Researcher: The target is an archaeal peptide deformylase: MKIIRPYHHNPATKVESWEEIKDQALELRDFIKNTKFEGYYERVYALSHAYVSKEPKDFFVVNENIPHETEDGKKGRSDFLVKGFGHWCIINPKIIKEDVPAPFSDGCLFFSYRKPKKLERFYYIEVEYYIPFWFGKLRKKVAKLEGIPAFIVQHEIEHSLGKDAYGTK

The starting minibinder is: GLEEQLKKLLKGFLEEVKKQLKEAISRIKRNPEDAEEIIKEFIKDIKDLIDLFVEQVIKIIKKNQ

A model of the two together, with the target as the first chain:
Amino acid sequence: MKIIRPYHHNPATKVESWEEIKDQALELRDFIKNTKFEGYYERVYALSHAYVSKEPKDFFVVNENIPHETEDGKKGRSDFLVKGFGHWCIINPKIIKEDVPAPFSDGCLFFSYRKPKKLERFYYIEVEYYIPFWFGKLRKKVAKLEGIPAFIVQHEIEHSLGKDAYGTK
Amino acid sequence: GLEEQLKKLLKGFLEEVKKQLKEAISRIKRNPEDAEEIIKEFIKDIKDLIDLFVEQVIKIIKKNQ
């Protein structure tokens, strides 16, 4: 599995079953954990399937191995600083509520040679998504996100739509 | 046989319950203020696991008739 330079990629298609993406999701999970990403981003908190496929499915993975570093010296797992995802594989994510507009400069991993543009972001979102469940059932969940976790998820959803921080199609 | 199929299914069910419990505990440790909501979600997940388990038990019994 390798990162694709997504100047032109198809929008991600809806995931209909866990079985259709299981092998790719597991491979992407291992990839984000074990790959050293150089340049701007020393840490990659999430990765959309759109980064690694020209025919992407609508899911992203959370990097479970990023150490959380706090001012009090506590270490923890990175989970987007997100309350309530409950899984590493986030399927068919859809923003169902947006609140508190906030300008946010967002550099795309693949366009580091370009100046990041200001993107309209929301400080607070509610995201409907699916996780794999027993016997391959896709189980619906809702997450309430604010701040940096919200910005990260908005970024990943844009890549699934074939968009990026630099406005290319 | 029937007994071995049911034992395997029960083992899988208990592993899934353990997985959901570990995740709920981890979420509560990260966000103690959300404990009630997390527990409610956990209970719903367990109810759904029970429904799936019952469904699979019925299928196994019918298959072995």

Modeller: All structures and binding effects here are computed, not measured, and may be mistaken.

Researcher: Is E16K better, worse or the same for binding?

Modeller: Far worse, by prediction. The binder's Glu16, in helix 1, rests against target Trp134, and with lysine no reliable pose emerges. Added positive charge may be unwelcome near this lysine- and arginine-rich surface.

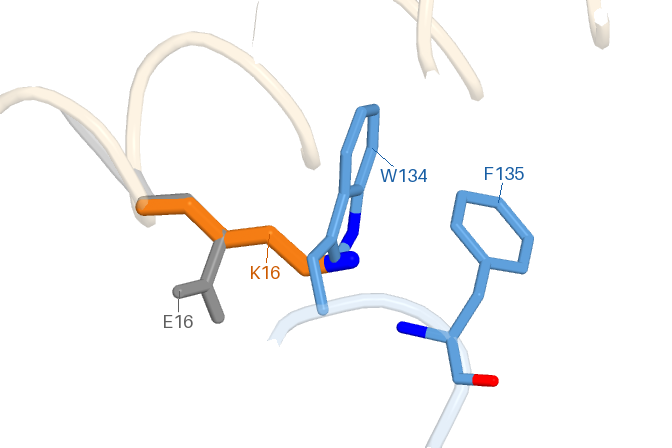
E16K on the earlier pose near target Trp134 and Phe135, with the old side chain gray, the new orange and target residues blue. Only one of the repeated predictions is pictured each time, with dashes for its possible hydrogen bonds; the text counts only contacts that most of the models share.

Researcher: Does R27Q make the binder stick better?

Modeller: No, predicted binding stays roughly where it was. Arg27 has no lasting target contact and glutamine only grazes target Lys83, so the starting sequence remains the working design.

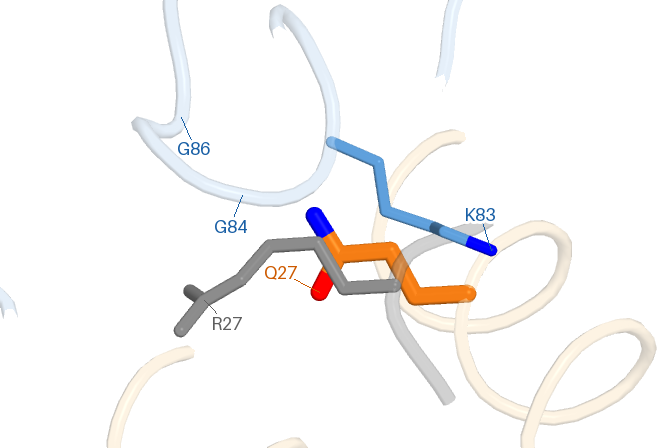
R27Q beside target Lys83 and Gly86.

Researcher: Is E23M an upgrade or a downgrade?

Modeller: A predicted upgrade, and it joins the working design. Glu23 brushes target Gly86, while methionine brushes Val82 too. Such light contacts explain little, though a nonpolar side chain may suit this spot.

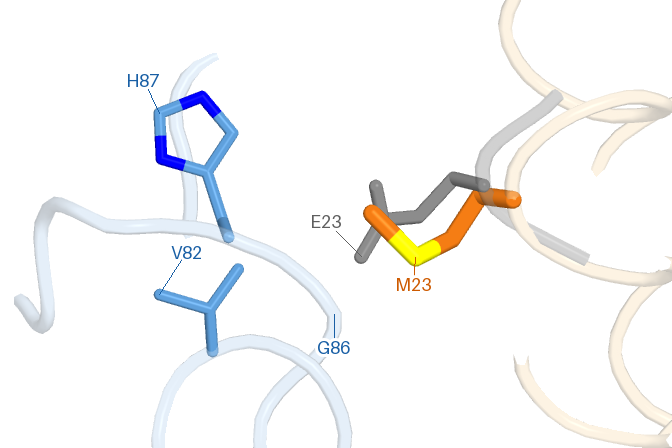
E23M near target Val82 and Gly86.

Researcher: Do F13Y and D45Y together compromise recognition?

Modeller: Yes, severely in the prediction, which finds no dependable pose. Binder Phe13 lies against target Trp134, and Asp45, in helix 2, forms salt bridges with target Arg139 and Lys141. Burying a hydroxyl or losing the charge could each be costly.

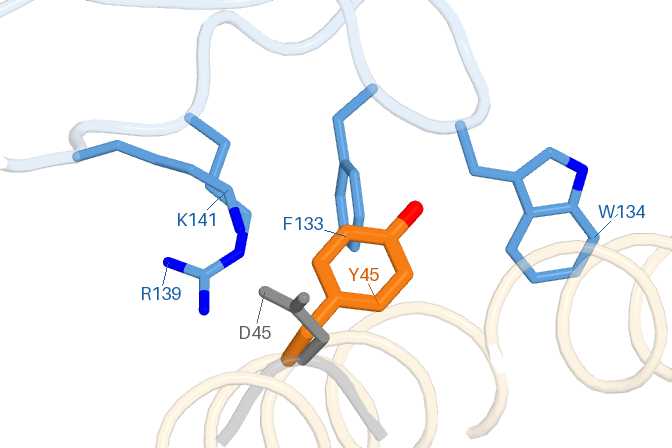
D45Y on the earlier pose near target Arg139 and Lys141.

Researcher: What happens to binding with G12S, E16Y and R30F?

Modeller: It likely goes up, and all three are kept. Gly12 hardly reaches target Trp134, whereas serine contacts and hydrogen-bonds to it. Tyr16 adds packing against target Phe133 and hydrogen bonds to the backbone of Pro132 and Trp134. Phe30 replaces an arginine close to the like-charged target Lys83, and nestles against that residue and Phe80. Any of these could contribute.

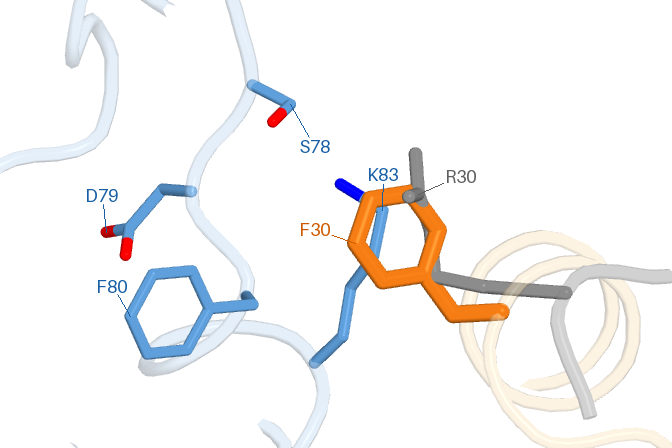
R30F beside target Phe80 and Lys83.

Researcher: How do S12Q and F30L compare with the working design?

Modeller: Worse, as modelled. Gln12 still touches target Trp134 but loses serine's hydrogen bond, and Leu30 no longer holds against target Phe80 and Lys83. Either loss might matter.

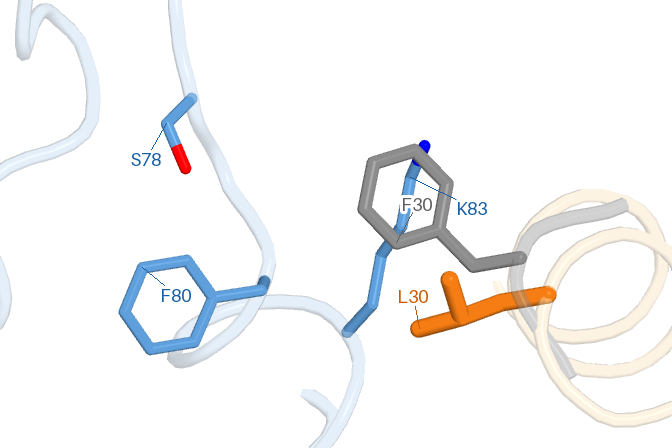
F30L near target Phe80 and Lys83.

Researcher: Does R27P improve binding?

Modeller: No, predicted binding is much worse. In the working design, Arg27 now contacts target Lys83 and Gly86 and hydrogen-bonds to the Lys83 backbone. Proline only skims Lys83, and binder Phe30 loses its contacts too, perhaps because proline distorts helix 1.

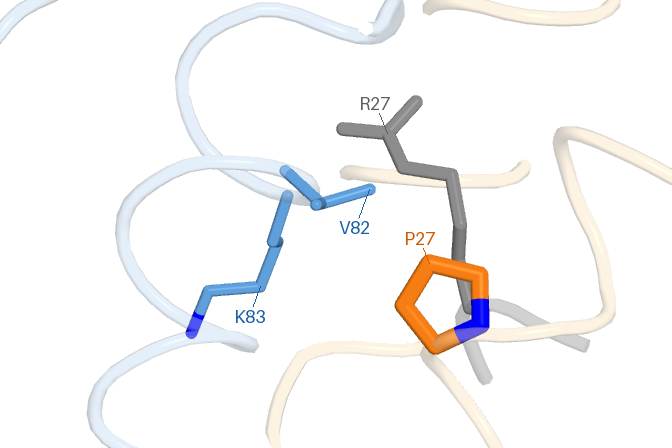
R27P near target Val82 and Lys83, with the old binder overlaid on the new pose.

Researcher: Is L9R with F30L a step up or down?

Modeller: A predicted step down. Arg9 retains leucine's contacts with target Trp134 and Phe135, and this time Leu30 reaches target Phe80 and Lys83. Binder Ser12 and Arg27 lose some packing, but the cause is unclear. A charge may sit poorly against those aromatic rings.

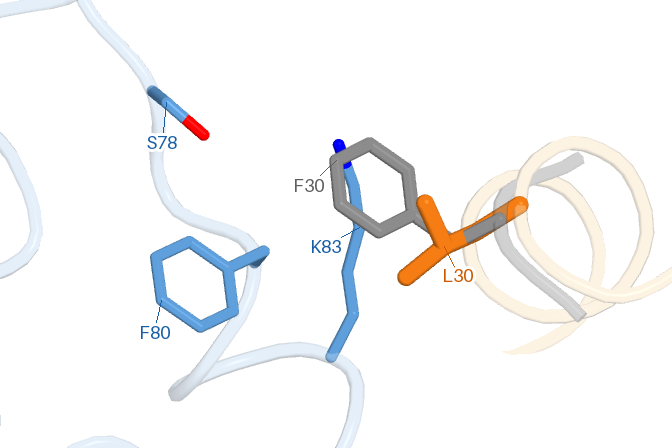
F30L beside target Phe80 and Lys83.

Researcher: Does L9I with D45Y impair recognition?

Modeller: Yes, the model expects it to suffer. Ile9 keeps leucine's partners, while Tyr45 trades the salt bridges to target Arg139 and Lys141 for packing against Phe133 and Arg139. Binder Tyr16 also loses some contacts. The missing charge is a plausible cause, though it isn't isolated.

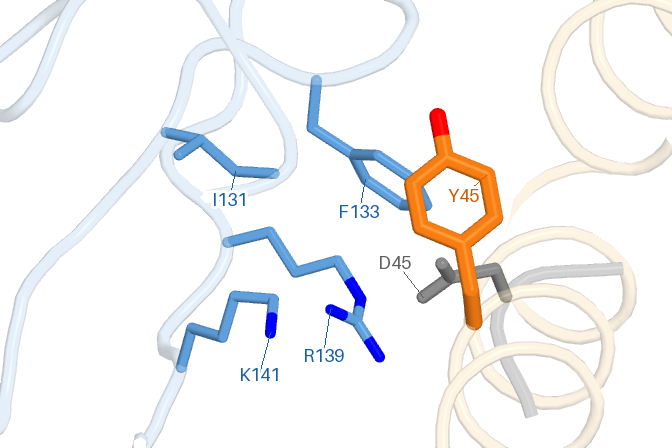
D45Y near target Phe133, Arg139 and Lys141.

Researcher: What do R27F and L52A do to binding?

Modeller: It likely falls sharply, with no trustworthy pose. Phenylalanine cannot make Arg27's hydrogen bond to the target backbone, and alanine is probably too small to replace Leu52 against target Phe133, Trp134 and Lys137.

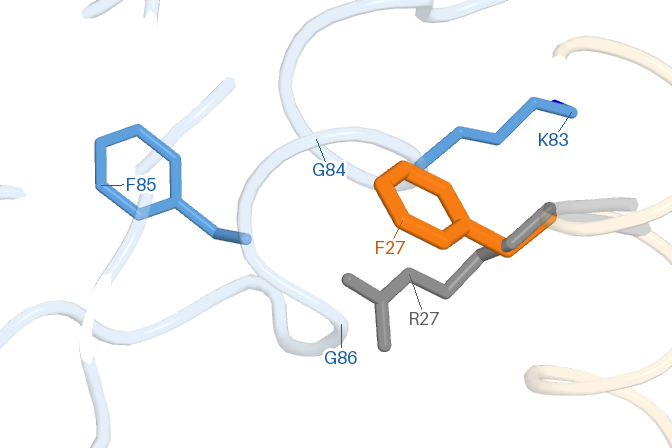
R27F on the earlier pose near target Lys83 and Gly86.

Researcher: Is M23S with D45V better, worse or the same?

Modeller: Worse, in the prediction. Ser23 gives up methionine's contact with target Gly86. Val45 touches target Phe133 and Arg139 but cannot form aspartate's salt bridges. Binder Glu41 picks up a bridge to Arg139, apparently without making up the difference.

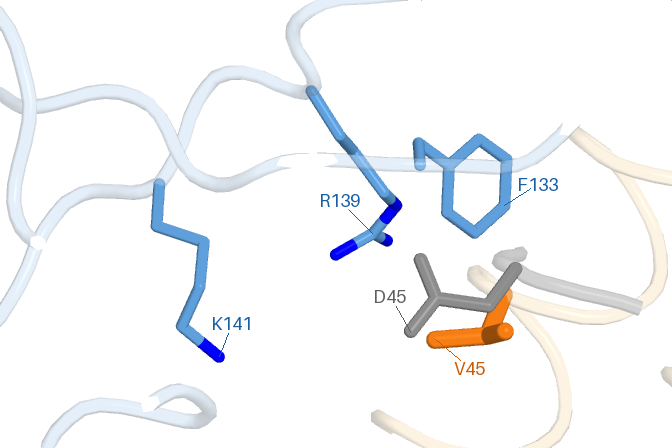
D45V near target Phe133, Arg139 and Lys141.

Researcher: Do R27Q and D45E strengthen binding?

Modeller: Yes, predicted binding improves, and both enter the working design. Gln27 preserves the hydrogen bond to the target's Lys83 backbone, though not the Gly86 contact. Glu45 keeps both salt bridges and also lies along target Arg139, which binder Glu41 now pairs with. Glutamate's longer reach may help, but R27Q's earlier neutral result comes from a different background, so the credit stays shared.

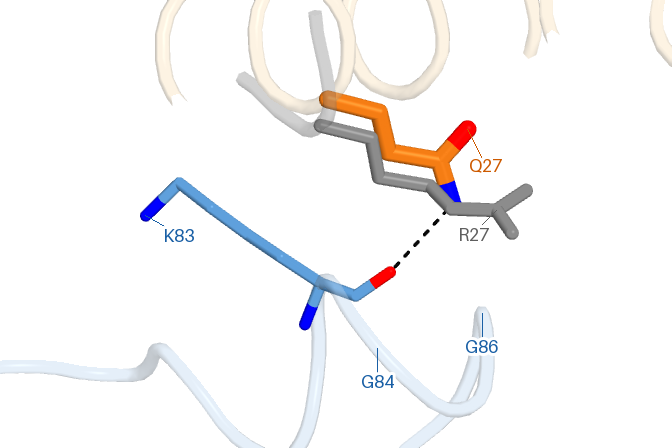
R27Q beside target Lys83 and Gly86.

Researcher: Is E4Q with D48L an upgrade or a downgrade?

Modeller: A large predicted downgrade, leaving no convincing pose. Binder Glu4 has no consistent target contact, whereas Asp48 touches target Phe133 and pairs with Arg139. Losing that salt bridge is the likelier cause.

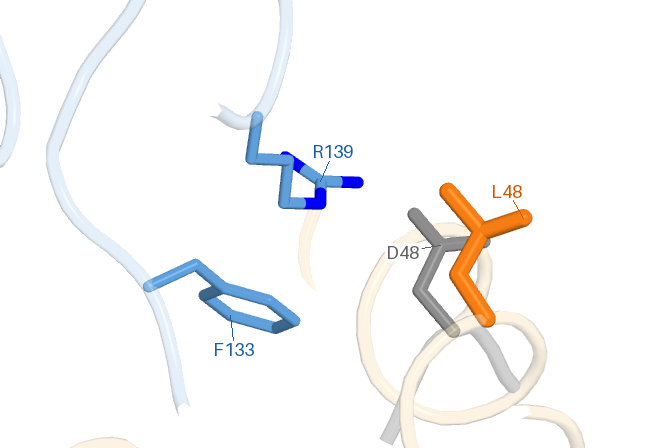
D48L on the earlier pose near target Phe133 and Arg139.

Researcher: Do L52E and F53Y compromise recognition?

Modeller: Yes, as modelled. Glu52 gains a salt bridge to target Lys137 and contact with Phe135, but loses leucine's contact with Phe133. Tyr53, like phenylalanine, meets target Trp134. Putting polar groups among these rings may cost more than the bridge repays.

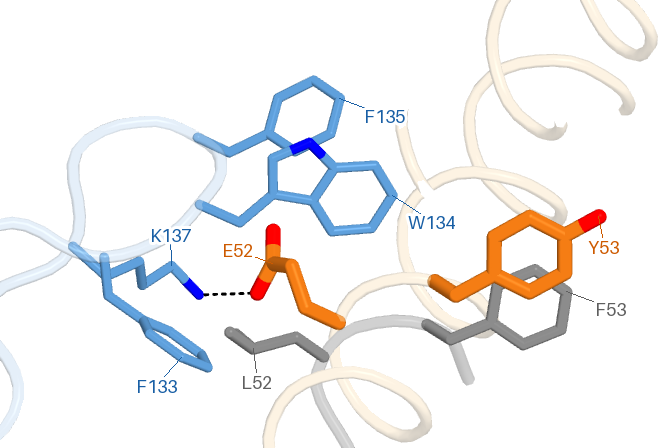
L52E and F53Y near target Phe133, Trp134 and Lys137.

Researcher: What happens with Q20L and K44E?

Modeller: Binding likely rises, and both are carried forward. Gln20 only grazes target Phe133, while leucine packs against it. Lys44 sits close to the positive target Arg139, and glutamate removes that repulsion while hardly touching it. Both changes could help.

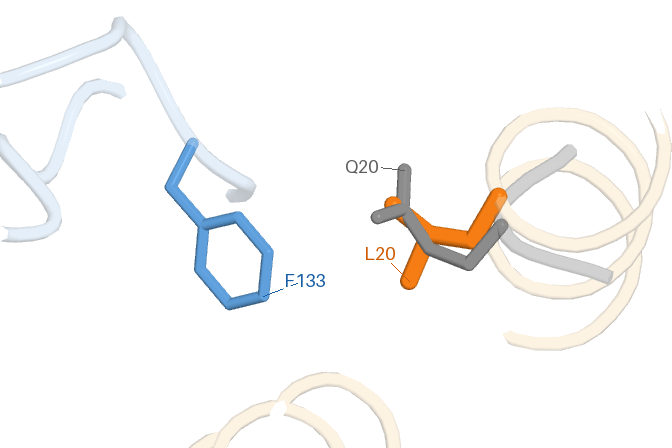
Q20L beside target Phe133.

Researcher: How does F30A compare with the working design?

Modeller: Far worse by prediction, with no credible pose. Alanine removes the ring that rests on target Phe80 and Lys83. As a lone mutation, it suggests that this packing is an important anchor.

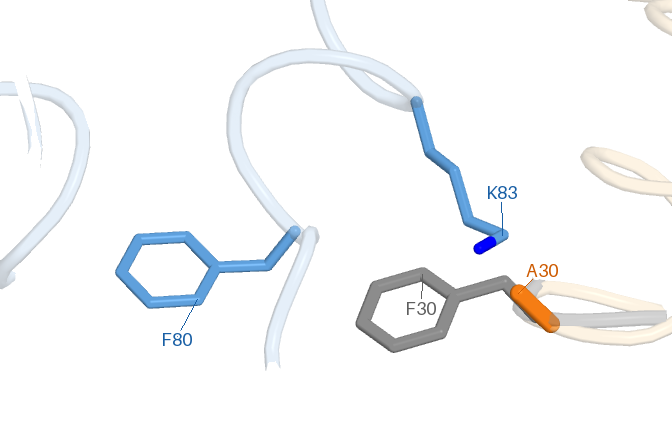
F30A on the earlier pose near target Phe80 and Lys83.

Researcher: Do Y16F and F30R make the binder stick better?

Modeller: No, predicted binding weakens. Phe16 keeps its packing against target Phe133 and Trp134 but lacks the hydroxyl that bonds to the Trp134 backbone. Arg30 leaves target Phe80 and Lys83 for a salt bridge with Asp79, and binder Met23 and Gln27 lose their contacts. The new charge pairing apparently doesn't compensate.

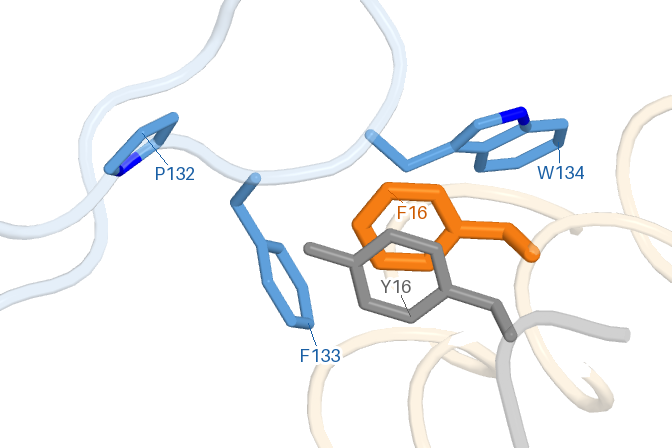
Y16F beside target Phe133 and Trp134.

Researcher: Which design is best overall?

Modeller: The working design carrying G12S, E16Y, Q20L, E23M, R27Q, R30F, K44E and D45E. It has a confidently modelled interface and is predicted to bind far better than the start.

Its sequence is: GLEEQLKKLLKSFLEYVKKLLKMAISQIKFNPEDAEEIIKEFIEEIKDLIDLFVEQVIKIIKKNQ

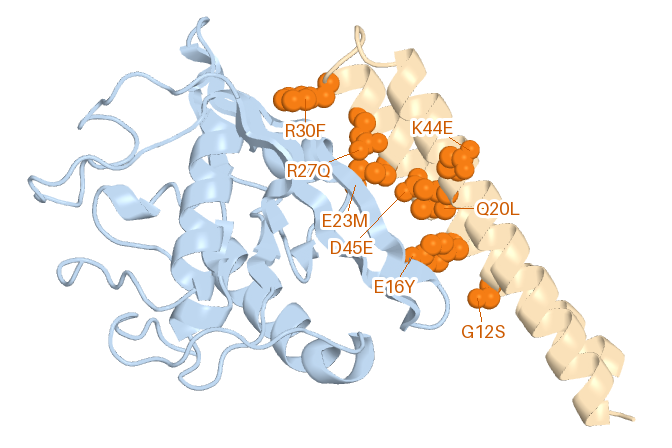
The final complex, with the target pale blue, the binder pale orange and the changed side chains as orange spheres.

Researcher: What does this target want from a binder?

Modeller: The predictions favor a hydrophobic cradle for target Phe133, Trp134 and Phe135, built from binder Leu9, Phe13, Tyr16, Leu20, Leu49, Leu52 and Phe53, with hydrogen bonds from Ser12 and Tyr16. Around target Phe80, Lys83 and Gly86, they favor an aromatic ring at binder position 30, a hydrogen-bond donor at 27 and methionine at 23. Facing target Arg139 and Lys141, they favor acidic side chains at binder positions 41, 45 and 48, and no positive charge at 44.

They disfavor lysine at binder position 16, proline at 27 and alanine at 30. Less certainly, since those mutations come in pairs, they argue against adding charges to the cradle, shrinking Leu52, or exchanging the acids at 45 and 48 for uncharged side chains.